The binder covered a surface of the ATP-dependent DNA ligase from Parachlamydiales made up of several β-strands and their adjoining loops, where aromatic and aliphatic side chains lay among numerous lysines. The target sequence may represent a single domain of the enzyme, and the binder was an 88-residue miniprotein.

Target sequence: MILKAYQQKKTLKKTLAPVPELSLDPSCGLPIFCIQKHAASHLHYDFRVECQGVLISWAIPKGPSLNPYNKRLAIRVEDHPLAYRHFEGVIPPGNYGAGEVVLWDEGIYTLGGLKAKKDIENACLKGLEKGHLEIELHGHKLKGGFILQQWKKEKDKNWLLIKRKDQYVDLKIDVLEHNQSVRTCFPNTF

Starting binder sequence: MVRILRIESESDEDMAAAEALVEDPDGERYVIDVFLEANDESSADVVARMRGRVVLYAVISLNDPASLEEKALRYIRENPERIVAAGR

Here is the predicted structure of the unmutated complex.
């Protein structure tokens, strides 16, 4: 149900020895992504990826899509502190971005078969510098390959988020209809 | 009245952007911009920014023959006070 720090049950079966989970669970050693659904004055989805201790962030007004023929505007925004990845709640009126924030998806990401967090993050940084990033998401809702690329201008804040053609394509179901928080999967932790 | 000192635009098939340097009555200058993204043949979403920060979201009709790029330019020309006010 929740995949935070823990991957598929198959992975957990291989790591059931009594050792620190962080040292044996590959998902604990890989960089994270999250998507926060933000019901501000206009609904949007914030897509964030961990890179070198911060969250590289985009605002996606139409939200992500599993349809490879959809190009979704992804507005590059300020980096966020890594701890923000856990945030759900209401940002009070009078503040920038006032409204409800829901943790809509979370997981790890990988790039090009790289296995070490540092190598993945270095490749991510190089992709960001070049304005083109091919990323594999392992979330609850978003899985498989995605492309982030700058739209037109050098250092353009306007990027596109595009689903790659792979086995996780879905042309029929709008993934945004799965609107519940991933936190609702942990009722016993509150 | 806010006046437009410079404006430029860019586009592809279903997206367009316009950026302007504007001046308010007090002589203060701001960069504002809009990004238009077509939803279908009938409407487009507008994201407006002031000093690079999103301040306004809108929807416009596409039922006239102007290109999406022309509509982006027109949006700034018709709404510069609205964008600046939203960013205060």
């Amino acid at each position: 149900m929740i995949l935070k720090a823990y991957q598929q049950k198959k992975t957990l079966k291989k790591t059931l020895a009594p050792v620190p989970e962080l040292s044996l669970d590959p998902s604990c050693g890989l960089p994270i992504f999250c998507i926060q659904k933000h019901a501000a004055s206009h609904l949007h989805y914030d897509f964030r990826v961990e890179c070198q201790g911060v969250l590289i962030s985009w605002a996606i007004p139409k939200g992500p899509s599993l349809n490879p023929y959809n190009k979704r505007l992804a507005i590059r925004v300020e980096d966020h502190p890594l701890a923000y990845r856990h945030f759900e709640g209401v940002i009070p009126p009078g503040n920038y971005g006032a409204g409800e924030v829901v943790l809509w998806d979370e997981g790890i990401y990988t790039l090009g078969g790289l296995k070490a967090k540092k190598d993945i993050e270095n490749a991510c940084l190089k992709g960001l510098e070049k304005g083109h990033l091919e990323i594999e998401l392992h979330g609850h809702k978003l899985k498989g390959g995605f492309i982030l690329q700058q739209w037109k201008k050098e250092k353009d804040k306007n990027w596109l988020l595009i689903k790659r053609k792979d086995q996780y394509v879905d042309l029929k179901i709008d993934v945004l209809e799965h609107n519940q928080s991933v936190r609702t999967c942990f009722p016993n932790t509150f | 009245m806010v006046r437009i000192l410079r404006i430029e635009s860019e586009s592809d098939e279903d997206m367009a952007a316009a950026e302007a340097l504007v001046e308010d009555p007090d002589g203060e200058r701001y960069v504002i911009d809009v990004f238009l993204e077509a939803n279908d043949e009938s409407s487009a979403d507008v994201v407006a920014r002031m000093r690079g920060r999103v301040v306004l979201y809108a929807v416009i009709s596409l039922n006239d023959p102007a290109s999406l790029e022309e509509k982006a330019l027109r949006y700034i020309r018709e709404n510069p006070e609205r964008i600046v006010a939203a960013g205060r």

Binding was never measured, and every structure and outcome described here was a computational prediction. Each variant was made from, and compared with, the best design up to that point, called the incumbent.

## R53I and V54L

The first variant combined R53I and V54L in the binder's fifth strand and underperformed the starting design in silico, so it was discarded. Binder Arg53 had rested against target Tyr96, as did the isoleucine replacing it. Val54 had only grazed target Ile75 and Tyr96, and leucine was similarly marginal beside His42 and Pro61. Losing the arginine's charge may have mattered, but the contacts offered no clear explanation.

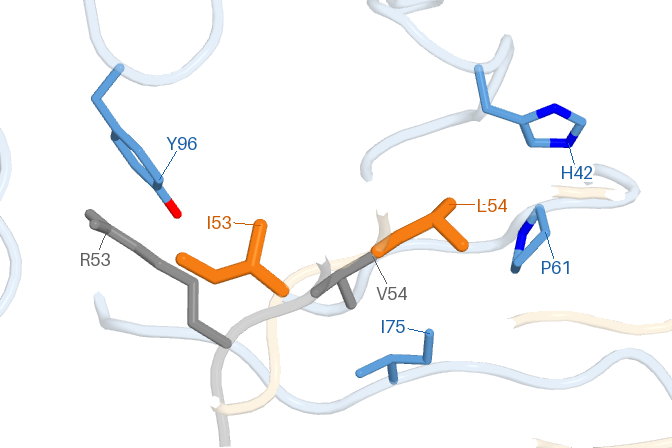
R53I and V54L beside target His42, Pro61, Ile75 and Tyr96, with old side chains in gray, new ones in orange and target residues in blue. Dashes in these pictures mark polar contacts in a single prediction; a bond that most other predictions lack is treated as absent in the text.

## D45I

The replacement D45I, in the fourth strand, was expected to help, and this variant became the incumbent. The aspartate had formed a salt bridge with target Lys62, whereas isoleucine lay against His42, Pro61 and Lys62. Two rings and the hydrocarbon stem of a lysine plausibly suited a nonpolar partner better than a carboxylate. Binder Met15 and Glu37 also gained contacts with target Leu73, although Glu37 and Asn39 of the binder gave up polar interactions with Lys62.

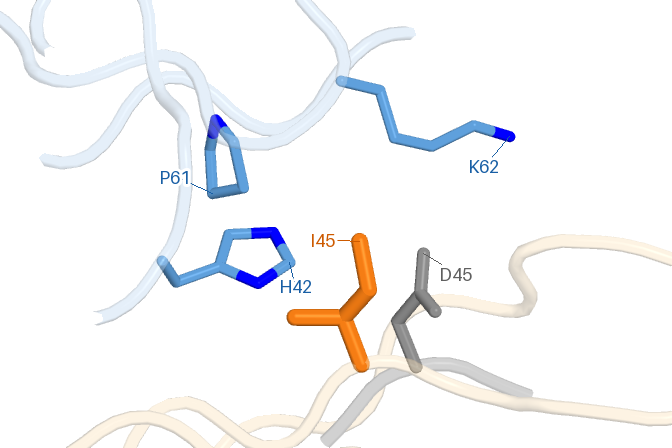
D45I with target His42, Pro61 and Lys62.

## E37Y and R53S

Pairing E37Y in the third strand with R53S in the fifth was expected to hurt severely, and neither was kept. Binder Glu37 had touched target Lys62 and Leu73 and hydrogen-bonded to the Leu73 backbone, while binder Arg53 had met Tyr96 and formed a salt bridge with Glu78. The variant could not be placed reliably on the target. Removing two polar anchors was a likely cause, though their contributions could not be separated.

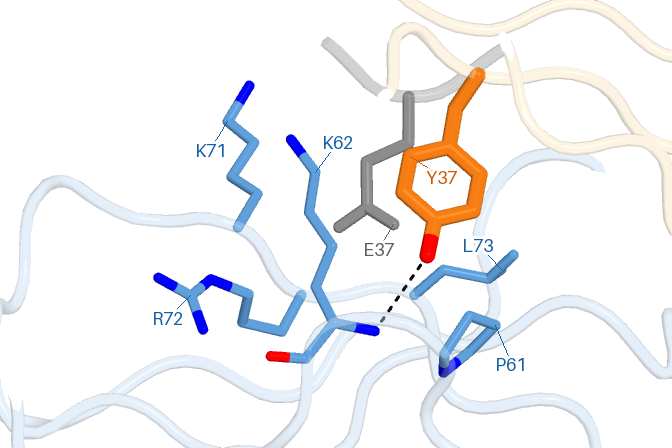
E37Y with target Pro61, Lys62, Lys71, Arg72 and Leu73.

## E10D and S11Q

With E10D and S11Q in the first strand, predicted performance was essentially unchanged, and the incumbent stood. Binder Glu10 had lain along target Trp151 and Lys152; the shorter aspartate left the tryptophan but formed a salt bridge with the lysine. Binder Gln11 made a backbone hydrogen bond to Lys152, which Ser11 had scarcely reached. These small gains and losses may have cancelled.

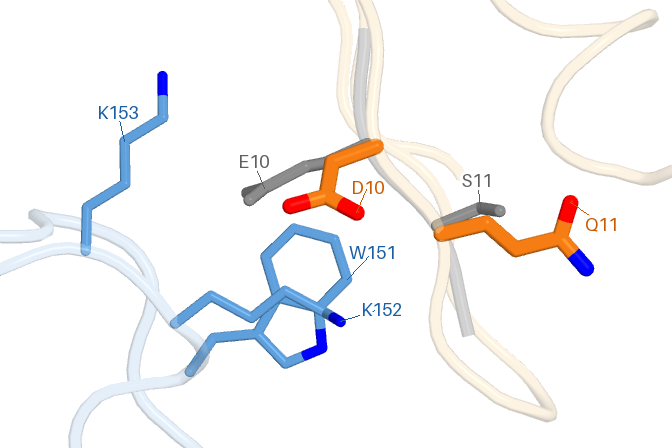
E10D and S11Q with target Trp151, Lys152 and Lys153.

## F35Y

The third-strand variant F35Y underperformed by a wide margin in silico and was set aside. The phenylalanine had sat against target Leu73, Trp151 and Asn158, and with tyrosine no dependable binding arrangement emerged. An added hydroxyl needs both room and a hydrogen-bonding partner, and this incumbent's interface may have lacked one or the other.

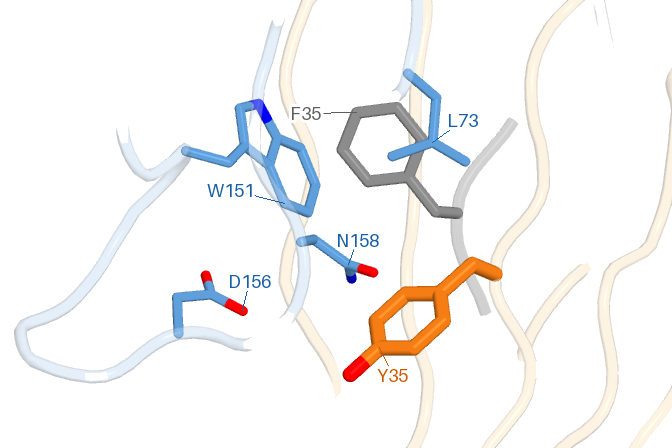
F35Y with target Leu73, Trp151, Asp156 and Asn158.

## Y57N

In the fifth strand, Y57N was expected to hurt greatly, leaving the incumbent in place. Binder Tyr57 had covered target His42 and Pro61, whereas the asparagine variant had no well-defined position on the target. A short polar amide was presumably a poor substitute for the broad surface that tyrosine offered those two rings.

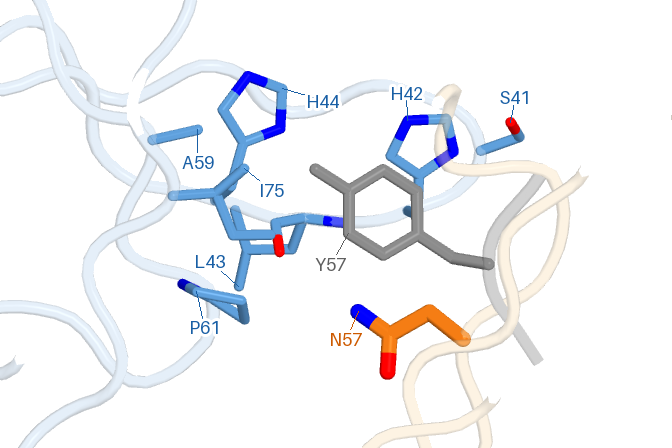
Y57N with the target surface around His42, His44 and Pro61.

## G52K

The variant carrying G52K, in the loop before the fifth strand, outperformed the incumbent in silico and succeeded it. Glycine had made a backbone hydrogen bond to target Lys157. Lysine instead lay against target Glu78, and the two backbones hydrogen-bonded. A positive side chain may have suited this acidic neighbour, although no salt bridge was seen between them.

The change also spread across the interface. Binder Glu19 gained a salt bridge with target Lys157 and binder Ser11 a backbone hydrogen bond to Lys152, while binder Phe35 lost touch with Leu73 and Trp151. The benefit may therefore have come partly from a wider readjustment.

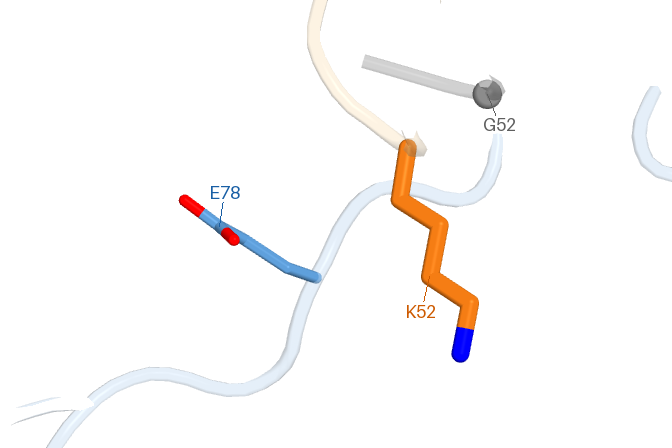
G52K beside target Glu78, with the old binder superimposed on the new pose.

## A17Q

Introducing A17Q into the second strand produced a variant that underperformed heavily in silico and was dropped. Alanine's methyl group had sat against target Trp151, and glutamine exchanged that contact for a hydrogen bond to Asn158. Binder Phe35 moved from target Ile75 back to Leu73 and Trp151, and binder Val47 lost Pro61. The new hydrogen bond apparently could not compensate for disturbing a close nonpolar fit.

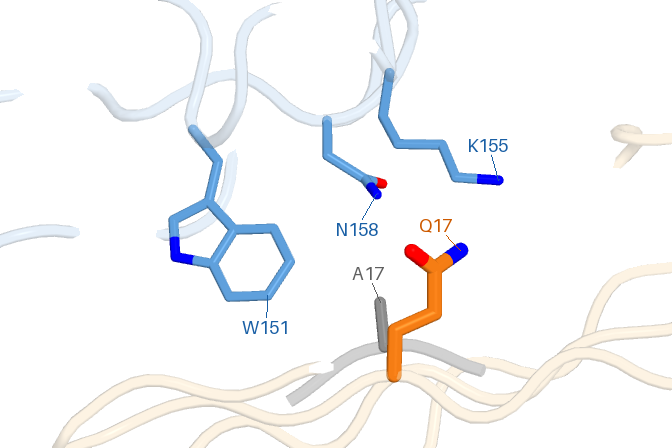
A17Q with target Trp151, Lys155 and Asn158.

## F35Y and Y57M

Together, F35Y and Y57M were expected to help, and both passed into the new incumbent. Binder Tyr35 kept the phenylalanine's contacts with target Ile75 and Asn158 and added Leu73. Binder Met57 lay against target His42, His44 and Pro61, as the tyrosine had, and added a backbone hydrogen bond to Ser41. Elsewhere, binder Glu19 gained a salt bridge with target Lys155.

Flexible methionine may have preserved the nonpolar coverage that asparagine could not. F35Y had been very damaging alone, so its effect seemed to depend on context, perhaps on the intervening G52K or on Met57. This comparison could not assign the gain to either replacement.

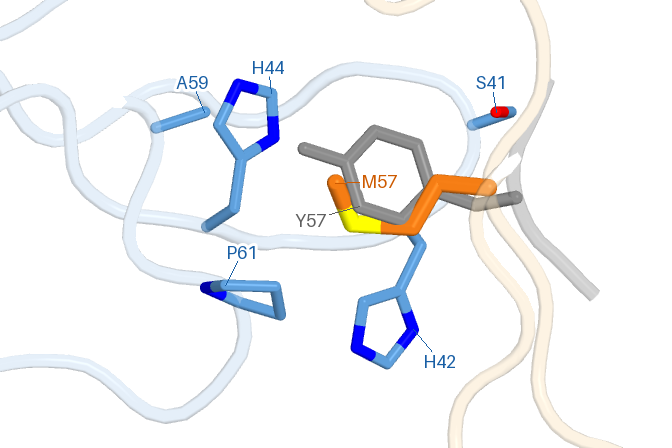
Y57M with target Ser41, His42, His44, Ala59 and Pro61.

## R53K and V59L

The fifth-strand pair R53K and V59L sharply underperformed in silico and was not retained. Binder Arg53 had engaged both Glu78 and Tyr96 of the target, but lysine found no stable partner despite its equal charge. Leu59 reached target His42 more fully than valine had, while binder Tyr35 lost Leu73. Arginine's longer reach and flat guanidinium group were probably missed, although a cost from Leu59 could not be excluded.

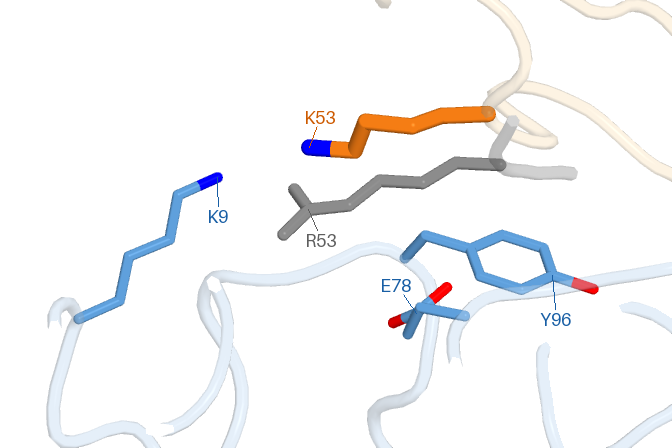
R53K with target Lys9, Glu78 and Tyr96.

## M15L and Y35F

Combining M15L in the second strand with the reversion Y35F made little difference in silico, so the incumbent remained. Binder Leu15 held target Leu73 and Trp151 but lost methionine's contacts with Lys71, Arg72 and Leu160. Binder Phe35 held Ile75 and Asn158 but lost Leu73. Unless the two replacements offset each other, neither methionine's extra reach nor the tyrosine hydroxyl was essential.

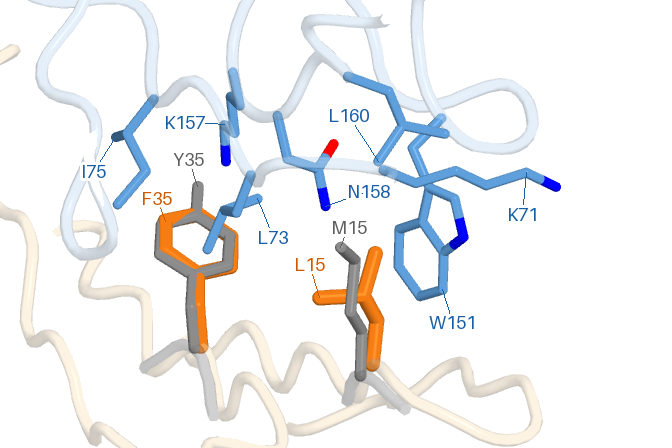
M15L and Y35F with the target surface around Leu73, Ile75, Trp151 and Asn158.

## A17L

The replacement A17L was expected to hurt badly and was rejected. Where binder Ala17 had fitted against target Trp151, leucine left no credible model of the complex. Since polar glutamine and nonpolar leucine both fared poorly, size appeared to be the constraint at this position.

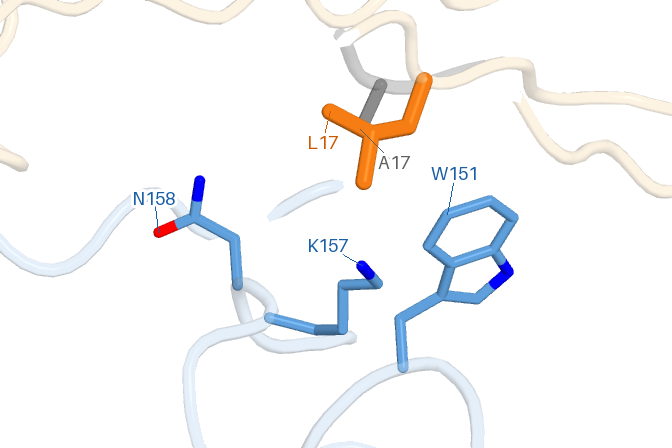
A17L with target Trp151, Lys157 and Asn158.

## E37D and I45D

A variant with E37D and I45D greatly underperformed the incumbent in silico and went no further. Binder Asp37 hydrogen-bonded to the backbone of target Lys71 rather than Leu73, and binder Asp45 lay against Pro61, Lys62 and Leu73 but no longer His42. The whole binder shifted, losing salt bridges to target Lys71 and Lys157. Undoing the favourable D45I probably contributed, and the shorter acid at position 37 may have been unable to reach its former partner.

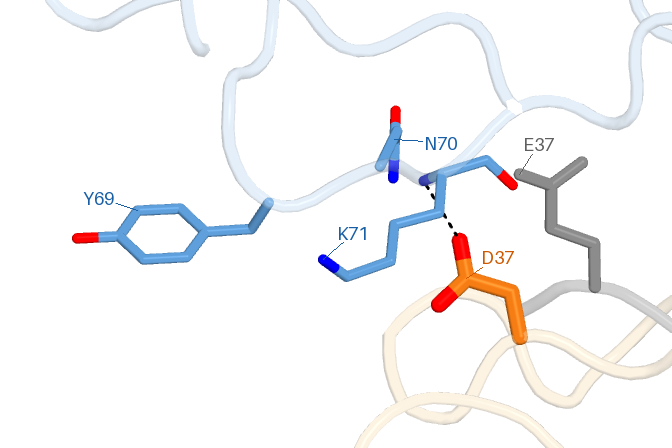
E37D beside target Tyr69, Asn70 and Lys71, with the old binder superimposed on the new pose.

## V54I and M57S

The fifth-strand replacements V54I and M57S were expected neither to help nor to hurt appreciably, and were not adopted. Binder Ile54 preserved valine's backbone hydrogen bond to target Tyr96 and added contacts with Ala59, Ile75 and Val77. Binder Ser57 largely withdrew from the patch around target His42 that methionine had covered. Better packing at one position may have repaid the loss at the other, suggesting that bulk at position 57 was not always required.

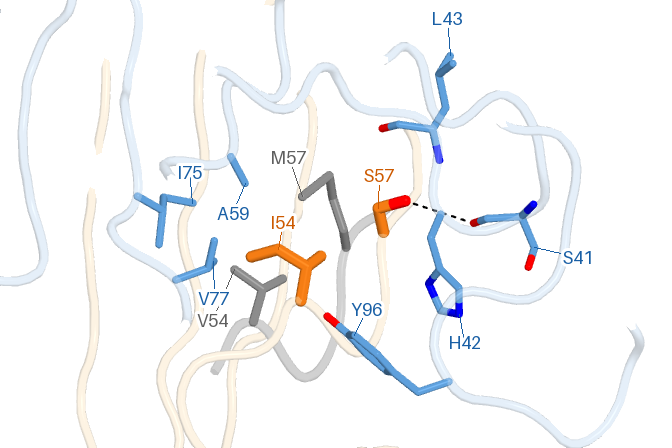
V54I and M57S with target residues including His42, Ala59, Ile75, Val77 and Tyr96.

## A58K

Further along the fifth strand, A58K performed on a par with the incumbent in silico and did not displace it. Alanine and lysine alike only brushed target His42, consistent with a peripheral position that could accommodate a longer, charged side chain.

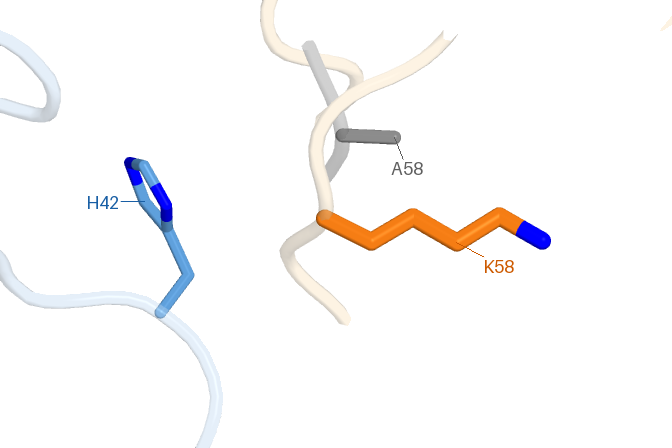
A58K with target His42.

## The resulting design

The best design carried F35Y, D45I, G52K and Y57M. It far outperformed the starting binder in silico, and its interface was predicted with confidence.

Final binder sequence: MVRILRIESESDEDMAAAEALVEDPDGERYVIDVYLEANDESSAIVVARMRKRVVLMAVISLNDPASLEEKALRYIRENPERIVAAGR

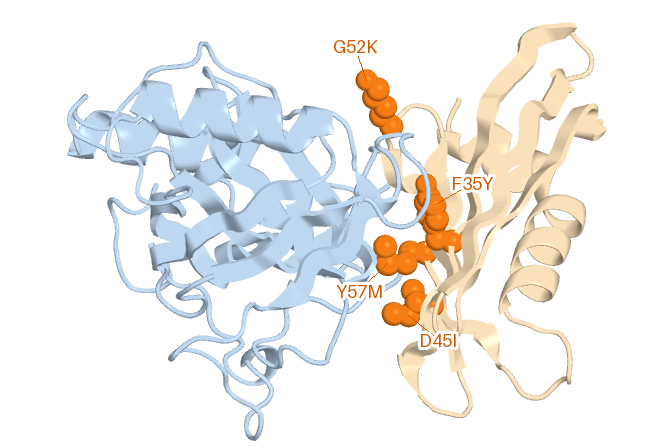
The final complex, with the target in pale blue, the binder in pale orange and side chains that differ from the start as orange spheres.

The predictions favoured a nonpolar centre bordered by polar anchors. Against target His42 and Pro61, they preferred isoleucine to aspartate at binder position 45 and accepted methionine or tyrosine at 57; serine there was tolerated alongside Ile54. The surface formed by target Leu73, Ile75 and Trp151 suited methionine or leucine at binder position 15, a small alanine at 17 and an aromatic ring at 35, with tyrosine dependent on context. Around these, the favoured binder residues were Glu37, reaching the target Leu73 backbone, and Lys52 and Arg53 beside target Glu78, while binder Asp12, Glu19 and Asp33 paired with target lysines. The predictions argued against enlarging position 17, placing aspartate at 45 or asparagine at 57 and, on the less direct evidence of paired replacements, exchanging Glu37 or Arg53 even for residues of the same charge.